The starting design is an 80-residue minibinder that lays its first helix across a mostly helical face of the target, a bacterial DUF86 domain-containing protein. All the structures and binding outcomes described here come from computational prediction, and none has been measured.

Target sequence: MSKKDDTILFLMLQTIDKIFEYSSVFSNVDDFVDDGKSFDACMMNFIALGETISKLSQNFKDRNNHVDWNKIQAFRNIIAHDYFGIDEDEVWQIIKTHLPKLKADIENIIRMPTNQNHKNYKPH

Starting binder: PSRAEVERALAKFMPRFARAVRAVQGQKGRPLSREEIVQGFQKALNDEQHRLFAGYFGRPGASRRQLGERLFRLYEEMMR

Computed backbone of the complex, before any changes:
């Protein structure tokens, strides 16, 4: 794993954590959406997350194809180009189920050596 | 569902839609036209909402565009 890819992964984690920060104070989707500010802040961070994923090399994504890179990128496209088509229940489901899995997958990549170049990126 | 239940669903939908309009206007840096807002309604309604709201306005066979035009009049009243 390159130094650049490692930096991108840490930025992704930071962005995911912001989404959790803005959404975690709500116990249901209706309160989250009705707040407005928190919902909009999460949408902006989803756009940033999708753009950050696009900076990962295709080779890196192919080596880590157990991660669903495309779900967030597809969702970012909806937010950027079809904001009226956003499904609020789907947003909530992404936050509550997909993002925790994505975070764990990224954390596992950072902790595990890759064998792309037979080099360990990070000490244990 | 009762008329009151559909009225509550509409009262929930319309403010959320108005916020979406403001967000899109911010992205574009300009107000949206009537046509853009009507198209926005067509995209924002799911099939269940379409059926419920069309029935509420006495137009159970209305197209999504026809319903969007009716909702635009309600939107205009909200924005006064």
């Amino acid at each position: 794993m390159s130094k650049k890819d490692d930096t991108i992964l840490f930025l992704m984690l930071q962005t995911i954590d912001k989404i959790f920060e803005y959404s975690s104070v709500f116990s249901n989707v209706d309160d989250f959406v009705d707040d407005g500010k928190s919902f909009d802040a999460c949408m902006m961070n989803f756009i940033a997350l999708g753009e950050t994923i696009s900076k990962l090399s295709q080779n890196f994504k192919d080596r880590n194809n157990h991660v669903d890179w495309n779900k967030i990128q597809a969702f970012r496209n909806i937010i950027a180009h079809d904001y009226f088509g956003i499904d609020e229940d789907e947003v909530w489901q992404i936050i509550k189920t997909h993002l925790p899995k994505l975070k764990a997958d990224i954390e596992n990549i950072i902790r595990m050596p890759t064998n792309q170049n037979h080099k360990n990126y990070k000490p244990h | 569902p009762s008329r009151a239940e559909v009225e509550r669903a509409l009262a929930k939908f319309m403010p959320r839609f108005a916020r979406a309009v403001r967000a899109v206007q911010g992205q574009k840096g300009r107000p949206l036209s009537r046509e853009e807002i009507v198209q926005g309604f067509q995209k924002a309604l799911n099939d269940e909402q379409h059926r419920l709201f069309a029935g509420y306005f006495g137009r159970p066979g209305a197209s999504r565009r026809q319903l969007g035009e009716r909702l635009f009049r309600l939107y205009e009243e909200m924005m006064r």

At one end of helix 1, binder Lys12 forms a salt bridge with target Asp30, and binder Arg16 pairs with target Asp30, Asp34 and Glu88. Binder Arg19 hydrogen bonds to the backbone of target Val33. Further along, the binder's Phe17, Ala20, Val21, Ala23 and Val24, with Leu32 from the following loop, gather around the target's aromatic pair, Tyr83 and Phe84. From helix 2, binder Lys43 makes a salt bridge with target Asp82.

Each mutant is compared with the parent, meaning the best design up to that point.

## Mutant 1: A20G

A20G is predicted to bind worse than the starting design. In the parent, the methyl group of Ala20 on helix 1 rests against target Tyr83 and Phe84, whereas the glycine mutant cannot be placed reliably on the target. Glycine both removes that methyl and tends to loosen a helix, and either could account for the loss.

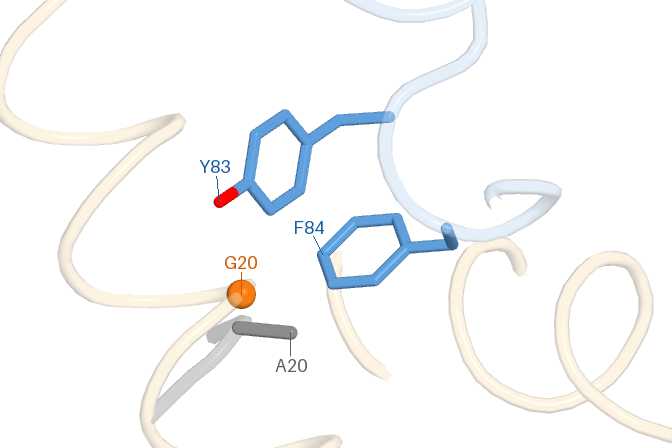
A20G beside target Tyr83 and Phe84, with the old residue in gray, the new one in orange and the target's residues in blue. In every panel, a dashed line is a polar contact in that particular model; the discussion ignores those that don't recur across predictions.

## Mutant 2: F17A

F17A brings a large predicted loss. Phe17 reaches from helix 1 to meet target Phe84, and with alanine there the binding mode becomes uncertain. A methyl group probably cannot replace the broad nonpolar surface that one ring offers another.

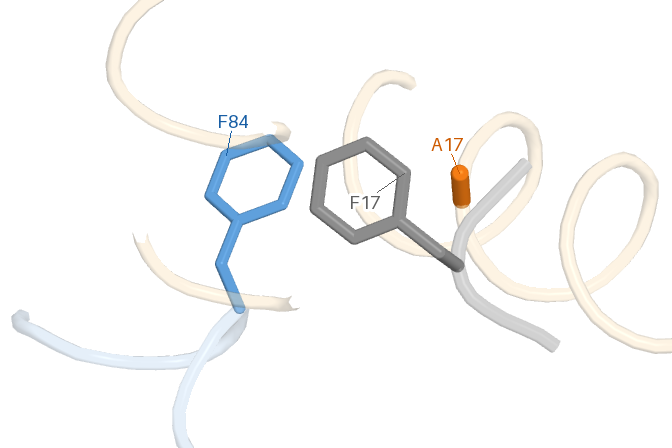
F17A shown with target Phe84.

## Mutant 3: L32A

With L32A, predicted affinity decreases sharply. Leu32 lies against target Phe84 from the loop between helices 1 and 2, and the shortened mutant has no well-defined position on the target. Although it is outside the helices, this leucine seems to form an important part of the enclosure around the ring.

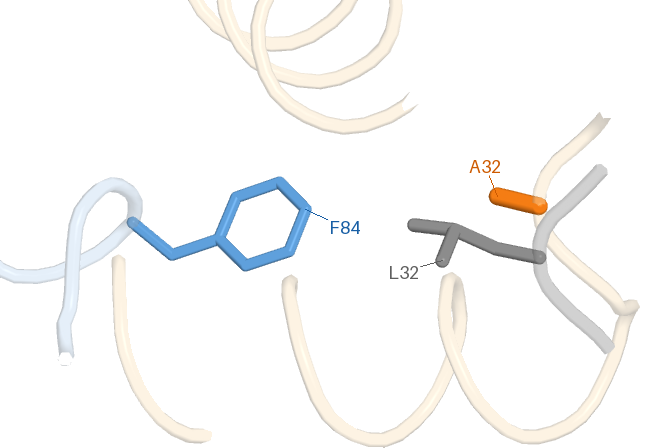
L32A in the binder's loop, next to target Phe84.

## Mutant 4: G40A

G40A is predicted to be damaging. Binder Gly40, in helix 2, only grazes target Phe84, so there might appear to be space to fill. The alanine mutant gives no dependable complex to inspect, but one reading is that the absence of a side chain is what leaves room for the ring.

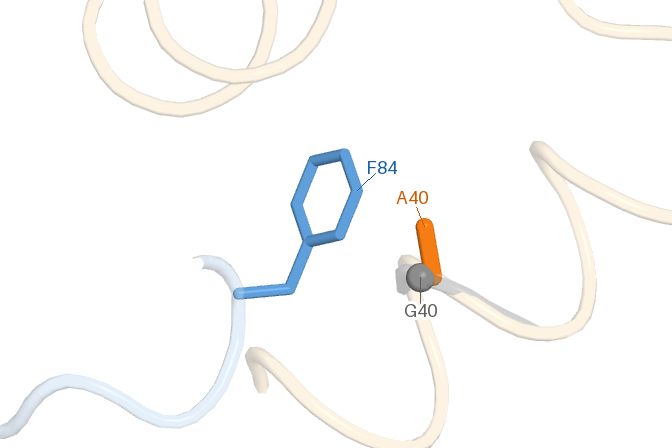
G40A on helix 2, with target Phe84.

## Mutant 5: G40V

G40V is predicted to destabilize the complex severely. A branched side chain replaces glycine at the edge of target Phe84, and again the docking is unresolved. Valine costs more than alanine does, which fits the idea of crowding at this spot.

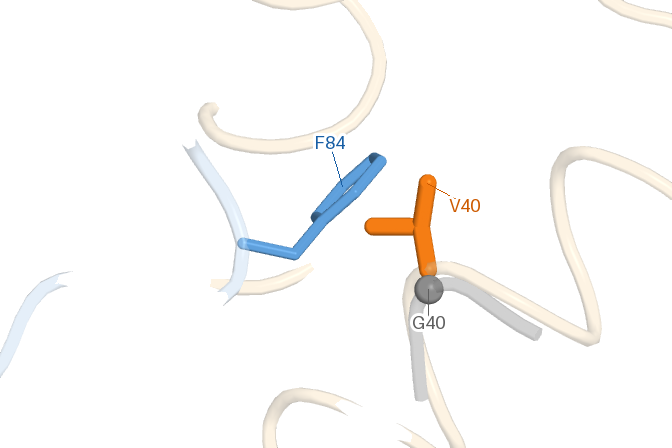
G40V laid onto the parent's pose, with target Phe84.

## Mutant 6: Q27L

Q27L is predicted to be advantageous. Gln27, toward the end of helix 1, makes only glancing contact with target Ile79, Ala80 and Tyr83, while leucine settles against target Met44. This part of the target is largely nonpolar, so a hydrocarbon side chain probably suits it better than an amide that needs hydrogen-bond partners. Q27L is carried forward into the parent.

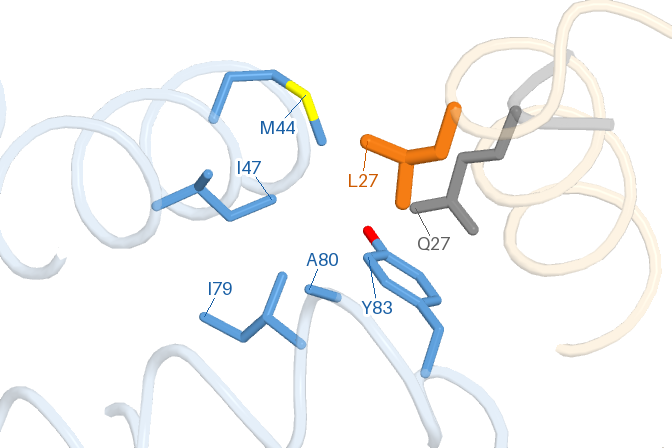
Q27L among target Met44, Ile47, Ile79, Ala80 and Tyr83.

## Mutant 7: A23F

A23F brings a large predicted gain. Ala23, a turn before Leu27 on helix 1, reaches only target Tyr83. Phenylalanine keeps that contact and extends to target Asp40, Met43, Met44 and Ile79. The ring appears to fill a mostly hydrophobic pocket that alanine leaves vacant, with flexible methionines well suited to fitting around it. The parent now carries both Q27L and A23F.

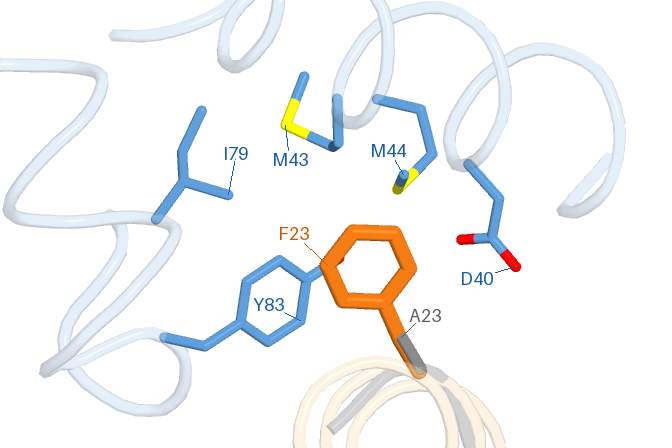
A23F with target Asp40, Met43, Met44, Ile79 and Tyr83.

## Mutant 8: F23K

F23K is predicted to bind far worse than this new parent. Lysine still lies along target Asp40, Met44 and Tyr83, but gives up the ring's contacts with Met43 and Ile79. It also forms no salt bridge with Asp40, so the mutant probably loses packing while bringing an unpaired charge into greasy surroundings.

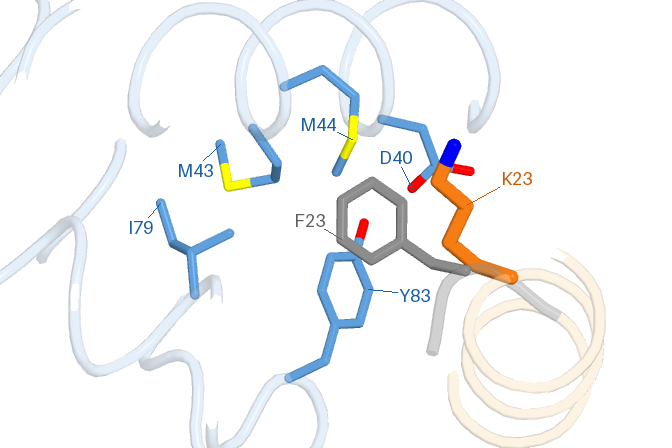
F23K among target Asp40, Met43, Met44, Ile79 and Tyr83.

## Mutant 9: G40V with Phe23 and Leu27

On the current parent, G40V is again predicted to be highly damaging. Glycine's light touch on target Phe84 gives way to a complex too uncertain to interpret. The added packing on helix 1 evidently does not compensate for a valine at this point on helix 2.

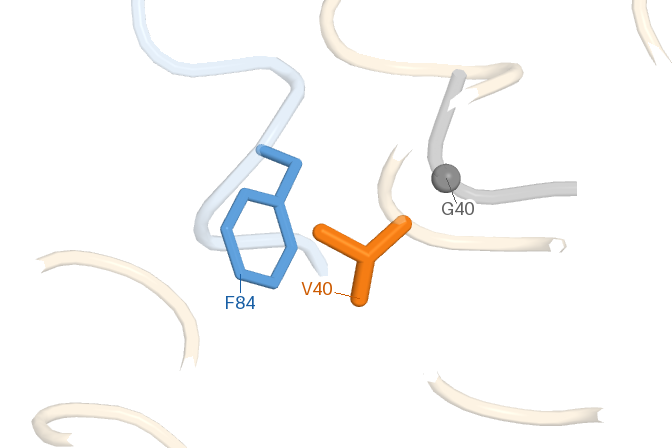
G40V in the binder carrying Phe23 and Leu27, shown with target Phe84.

## Mutant 10: L27W

Predicted affinity decreases with L27W. In the parent, now that Phe23 is present, Leu27 leans on target Ile47. Tryptophan spreads over target Met44, Ile47 and Ala80, and binder Arg19 picks up a contact with target Gly36. These wider contacts do not explain the loss, though the bulky indole may fit awkwardly. Leucine stays.

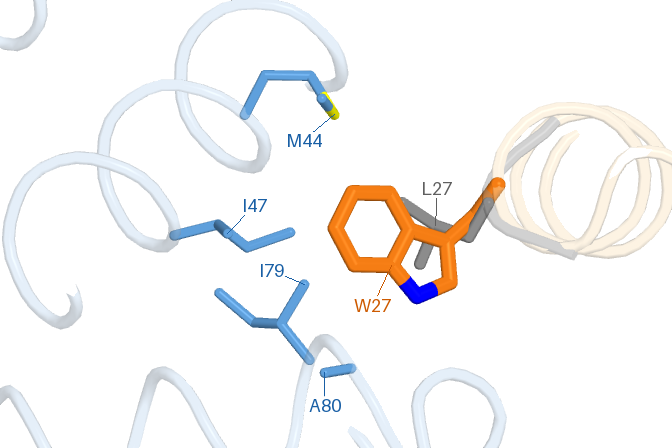
L27W with target Met44, Ile47, Ile79 and Ala80.

## Mutant 11: V24L

V24L is predicted to destabilize the complex. Either residue at this helix 1 position sits against target Tyr83 and Phe84. Elsewhere, binder Arg19 loses the salt bridge it makes with target Asp34 in the parent and touches target Gly36. The longer leucine may nudge the helix out of its preferred seat, although the local contacts show no clear cause.

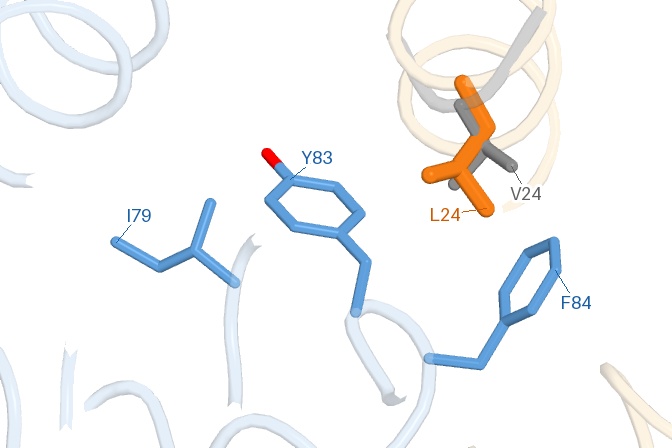
V24L beside target Ile79, Tyr83 and Phe84.

## Mutant 12: A44Y

A44Y is predicted to be tolerated, with essentially no change in binding. Binder Ala44 in helix 2 scarcely reaches target Phe84, whereas tyrosine lies against it and hydrogen bonds to target Glu88. The cost of ordering a large side chain and stripping water from polar groups may cancel what those contacts add. The parent keeps alanine.

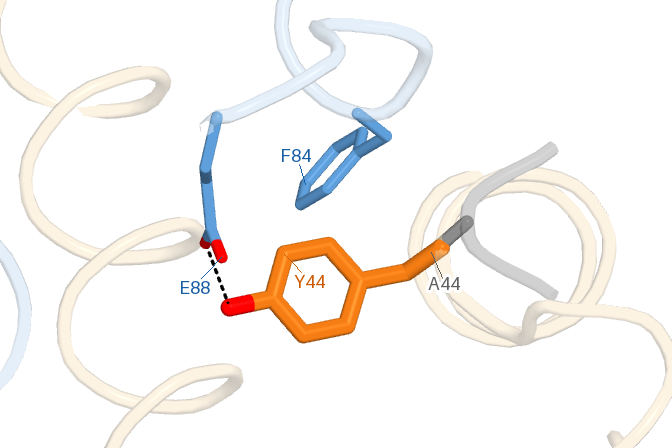
A44Y with target Phe84 and Glu88.

## Mutant 13: G40Y

G40Y gives a large predicted loss. Tyrosine makes fuller contact with target Phe84 than glycine does, but binder Leu32 loses its hold on that ring, and binder Arg19 trades its bridge to target Asp34 for contact with Gly36. Taken with alanine and valine, this suggests that a side chain here intrudes on the existing arrangement around Phe84.

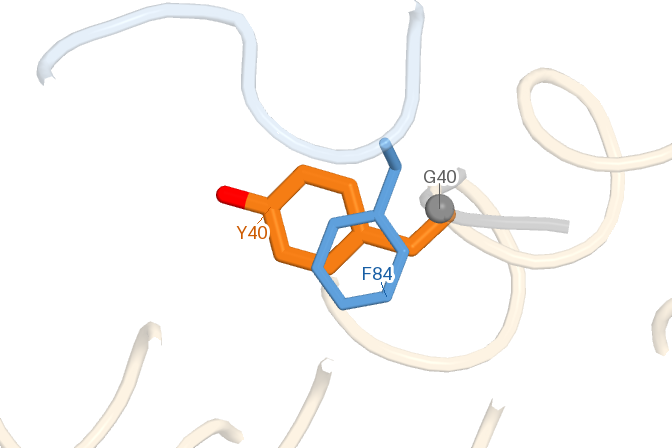
G40Y next to target Phe84.

## Mutant 14: L32E

L32E is predicted to bind worse. Where leucine presses on target Phe84 from the loop, glutamate only brushes it, and a carboxylate is probably a poor cover for the nonpolar ring. Binder Arg19 again lets go of target Asp34 and meets Gly36. As with L32A, the likely cost is lost hydrophobic packing.

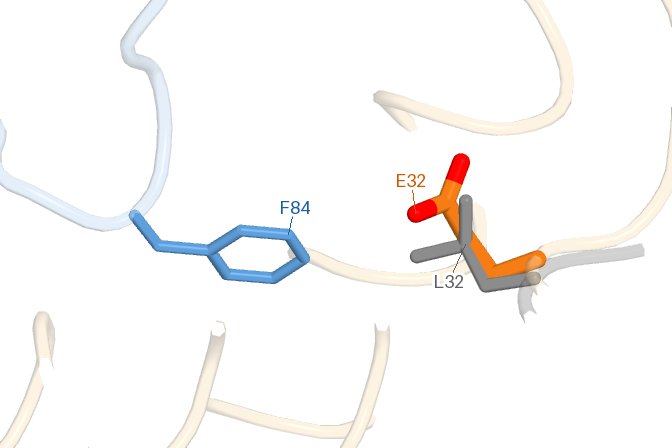
L32E shown with target Phe84.

## Mutant 15: L32I

L32I leaves predicted affinity about the same. Isoleucine preserves leucine's contact with target Phe84, suggesting that nonpolar bulk matters more here than the exact branching. Binder Arg19 makes the same switch from target Asp34 to Gly36 with no overall penalty, so that switch alone is unlikely to explain the losses in other mutants. Leu32 is retained.

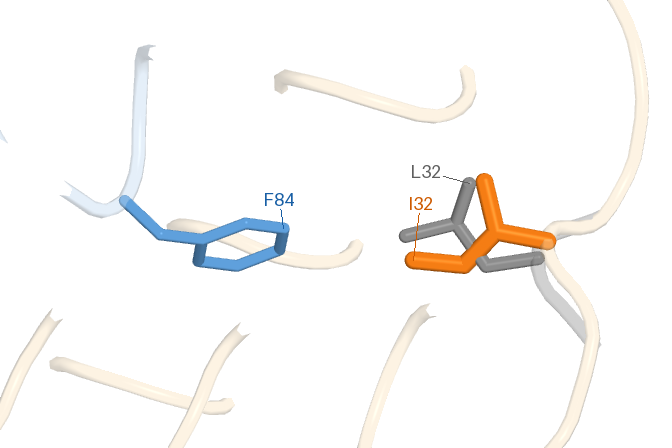
L32I beside target Phe84.

## Mutant 16: F23Y

F23Y is predicted to be severely damaging. Tyrosine keeps only the contact with target Tyr83, losing Asp40, Met43, Met44 and Ile79, and binder Arg19 shifts as before. The sole chemical difference is a hydroxyl at the ring's tip, so the pocket probably lacks the room or a suitably placed hydrogen-bond partner for it.

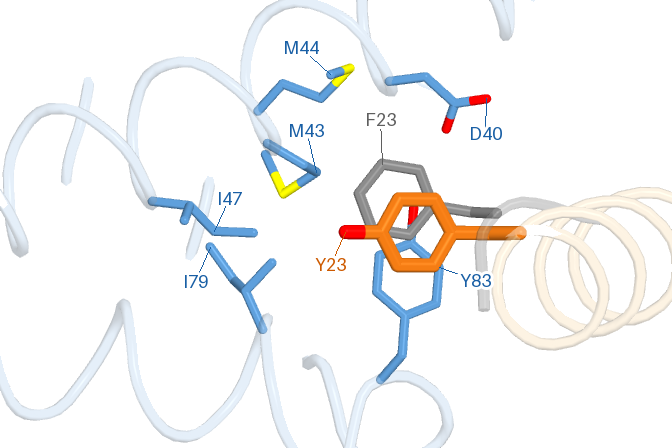
F23Y with target Asp40, Met43, Met44, Ile47, Ile79 and Tyr83.

## Mutant 17: V21F

With V21F, predicted affinity decreases steeply. Val21 on helix 1 fits against target Phe84, yet the larger phenylalanine hardly makes contact with it. The new ring is presumably too big for valine's space and has to point elsewhere, which may also disturb the binder's own packing.

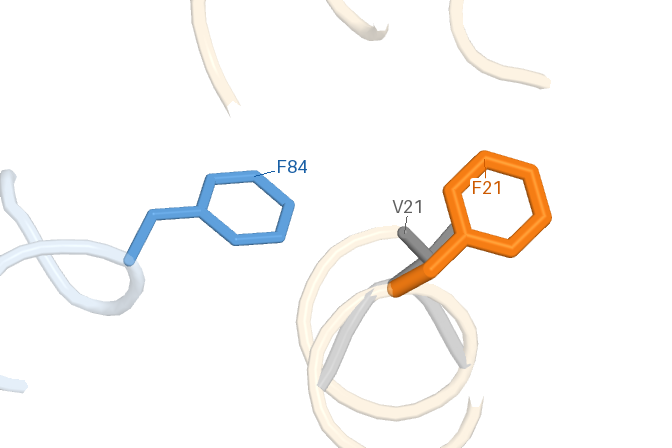
V21F on helix 1, with target Phe84.

## Mutant 18: F23L

F23L is predicted to bind much worse. Leucine holds on to target Asp40 and Tyr83 but no longer reaches Met43, Met44 or Ile79, and binder Arg19 again exchanges target Asp34 for Gly36. Being hydrophobic seems insufficient here without the length and flat shape of a phenyl ring, so Phe23 stays.

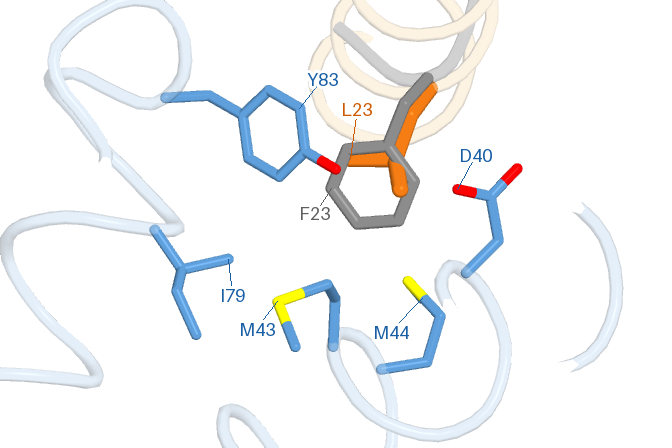
F23L among target Asp40, Met43, Met44, Ile79 and Tyr83.

## The best design and what the target favors

The best design of the series is mutant 7, which carries Q27L and A23F. It is predicted to bind far better than the starting design, and its interface is modelled with confidence.

Final binder: PSRAEVERALAKFMPRFARAVRFVQGLKGRPLSREEIVQGFQKALNDEQHRLFAGYFGRPGASRRQLGERLFRLYEEMMR

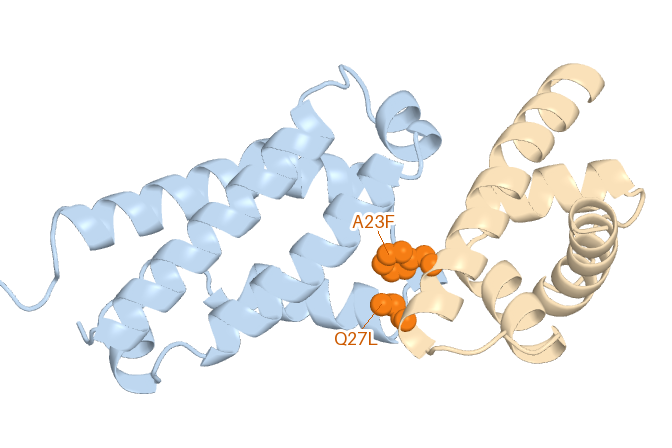
The whole final complex, with the target in pale blue, the binder in pale orange and the changed side chains, Phe23 and Leu27, as orange spheres.

The predictions favor a binder that serves two neighboring hydrophobic sites. One is the pocket formed by target Asp40, Met43, Met44, Ile79 and Tyr83, where phenylalanine at binder position 23 does far better than alanine, leucine, lysine or tyrosine. Beside it, near target Met44 and Ile47, binder position 27 favors a medium-sized nonpolar side chain, with leucine ahead of both glutamine and tryptophan.

The other site is target Phe84, which the binder surrounds with Phe17, Ala20, Val21, Val24 and Leu32. Here the predictions favor keeping the sizes matched: an aromatic ring at 17, alanine at 20, compact valines at 21 and 24, leucine or isoleucine at 32, and glycine at 40. Around the edge, binder Lys12, Arg16, Arg19 and Lys43 complement target Asp30, Asp34 and Asp82, although no mutant tests those basic residues directly.

The changes predicted to be damaging are trimming the binder's side chains around Phe84, enlarging positions 21, 24 or 40, and putting charged or polar groups into the hydrophobic contacts. Extra contacts alone are a poor guide, since both L27W and A44Y add them without any predicted gain.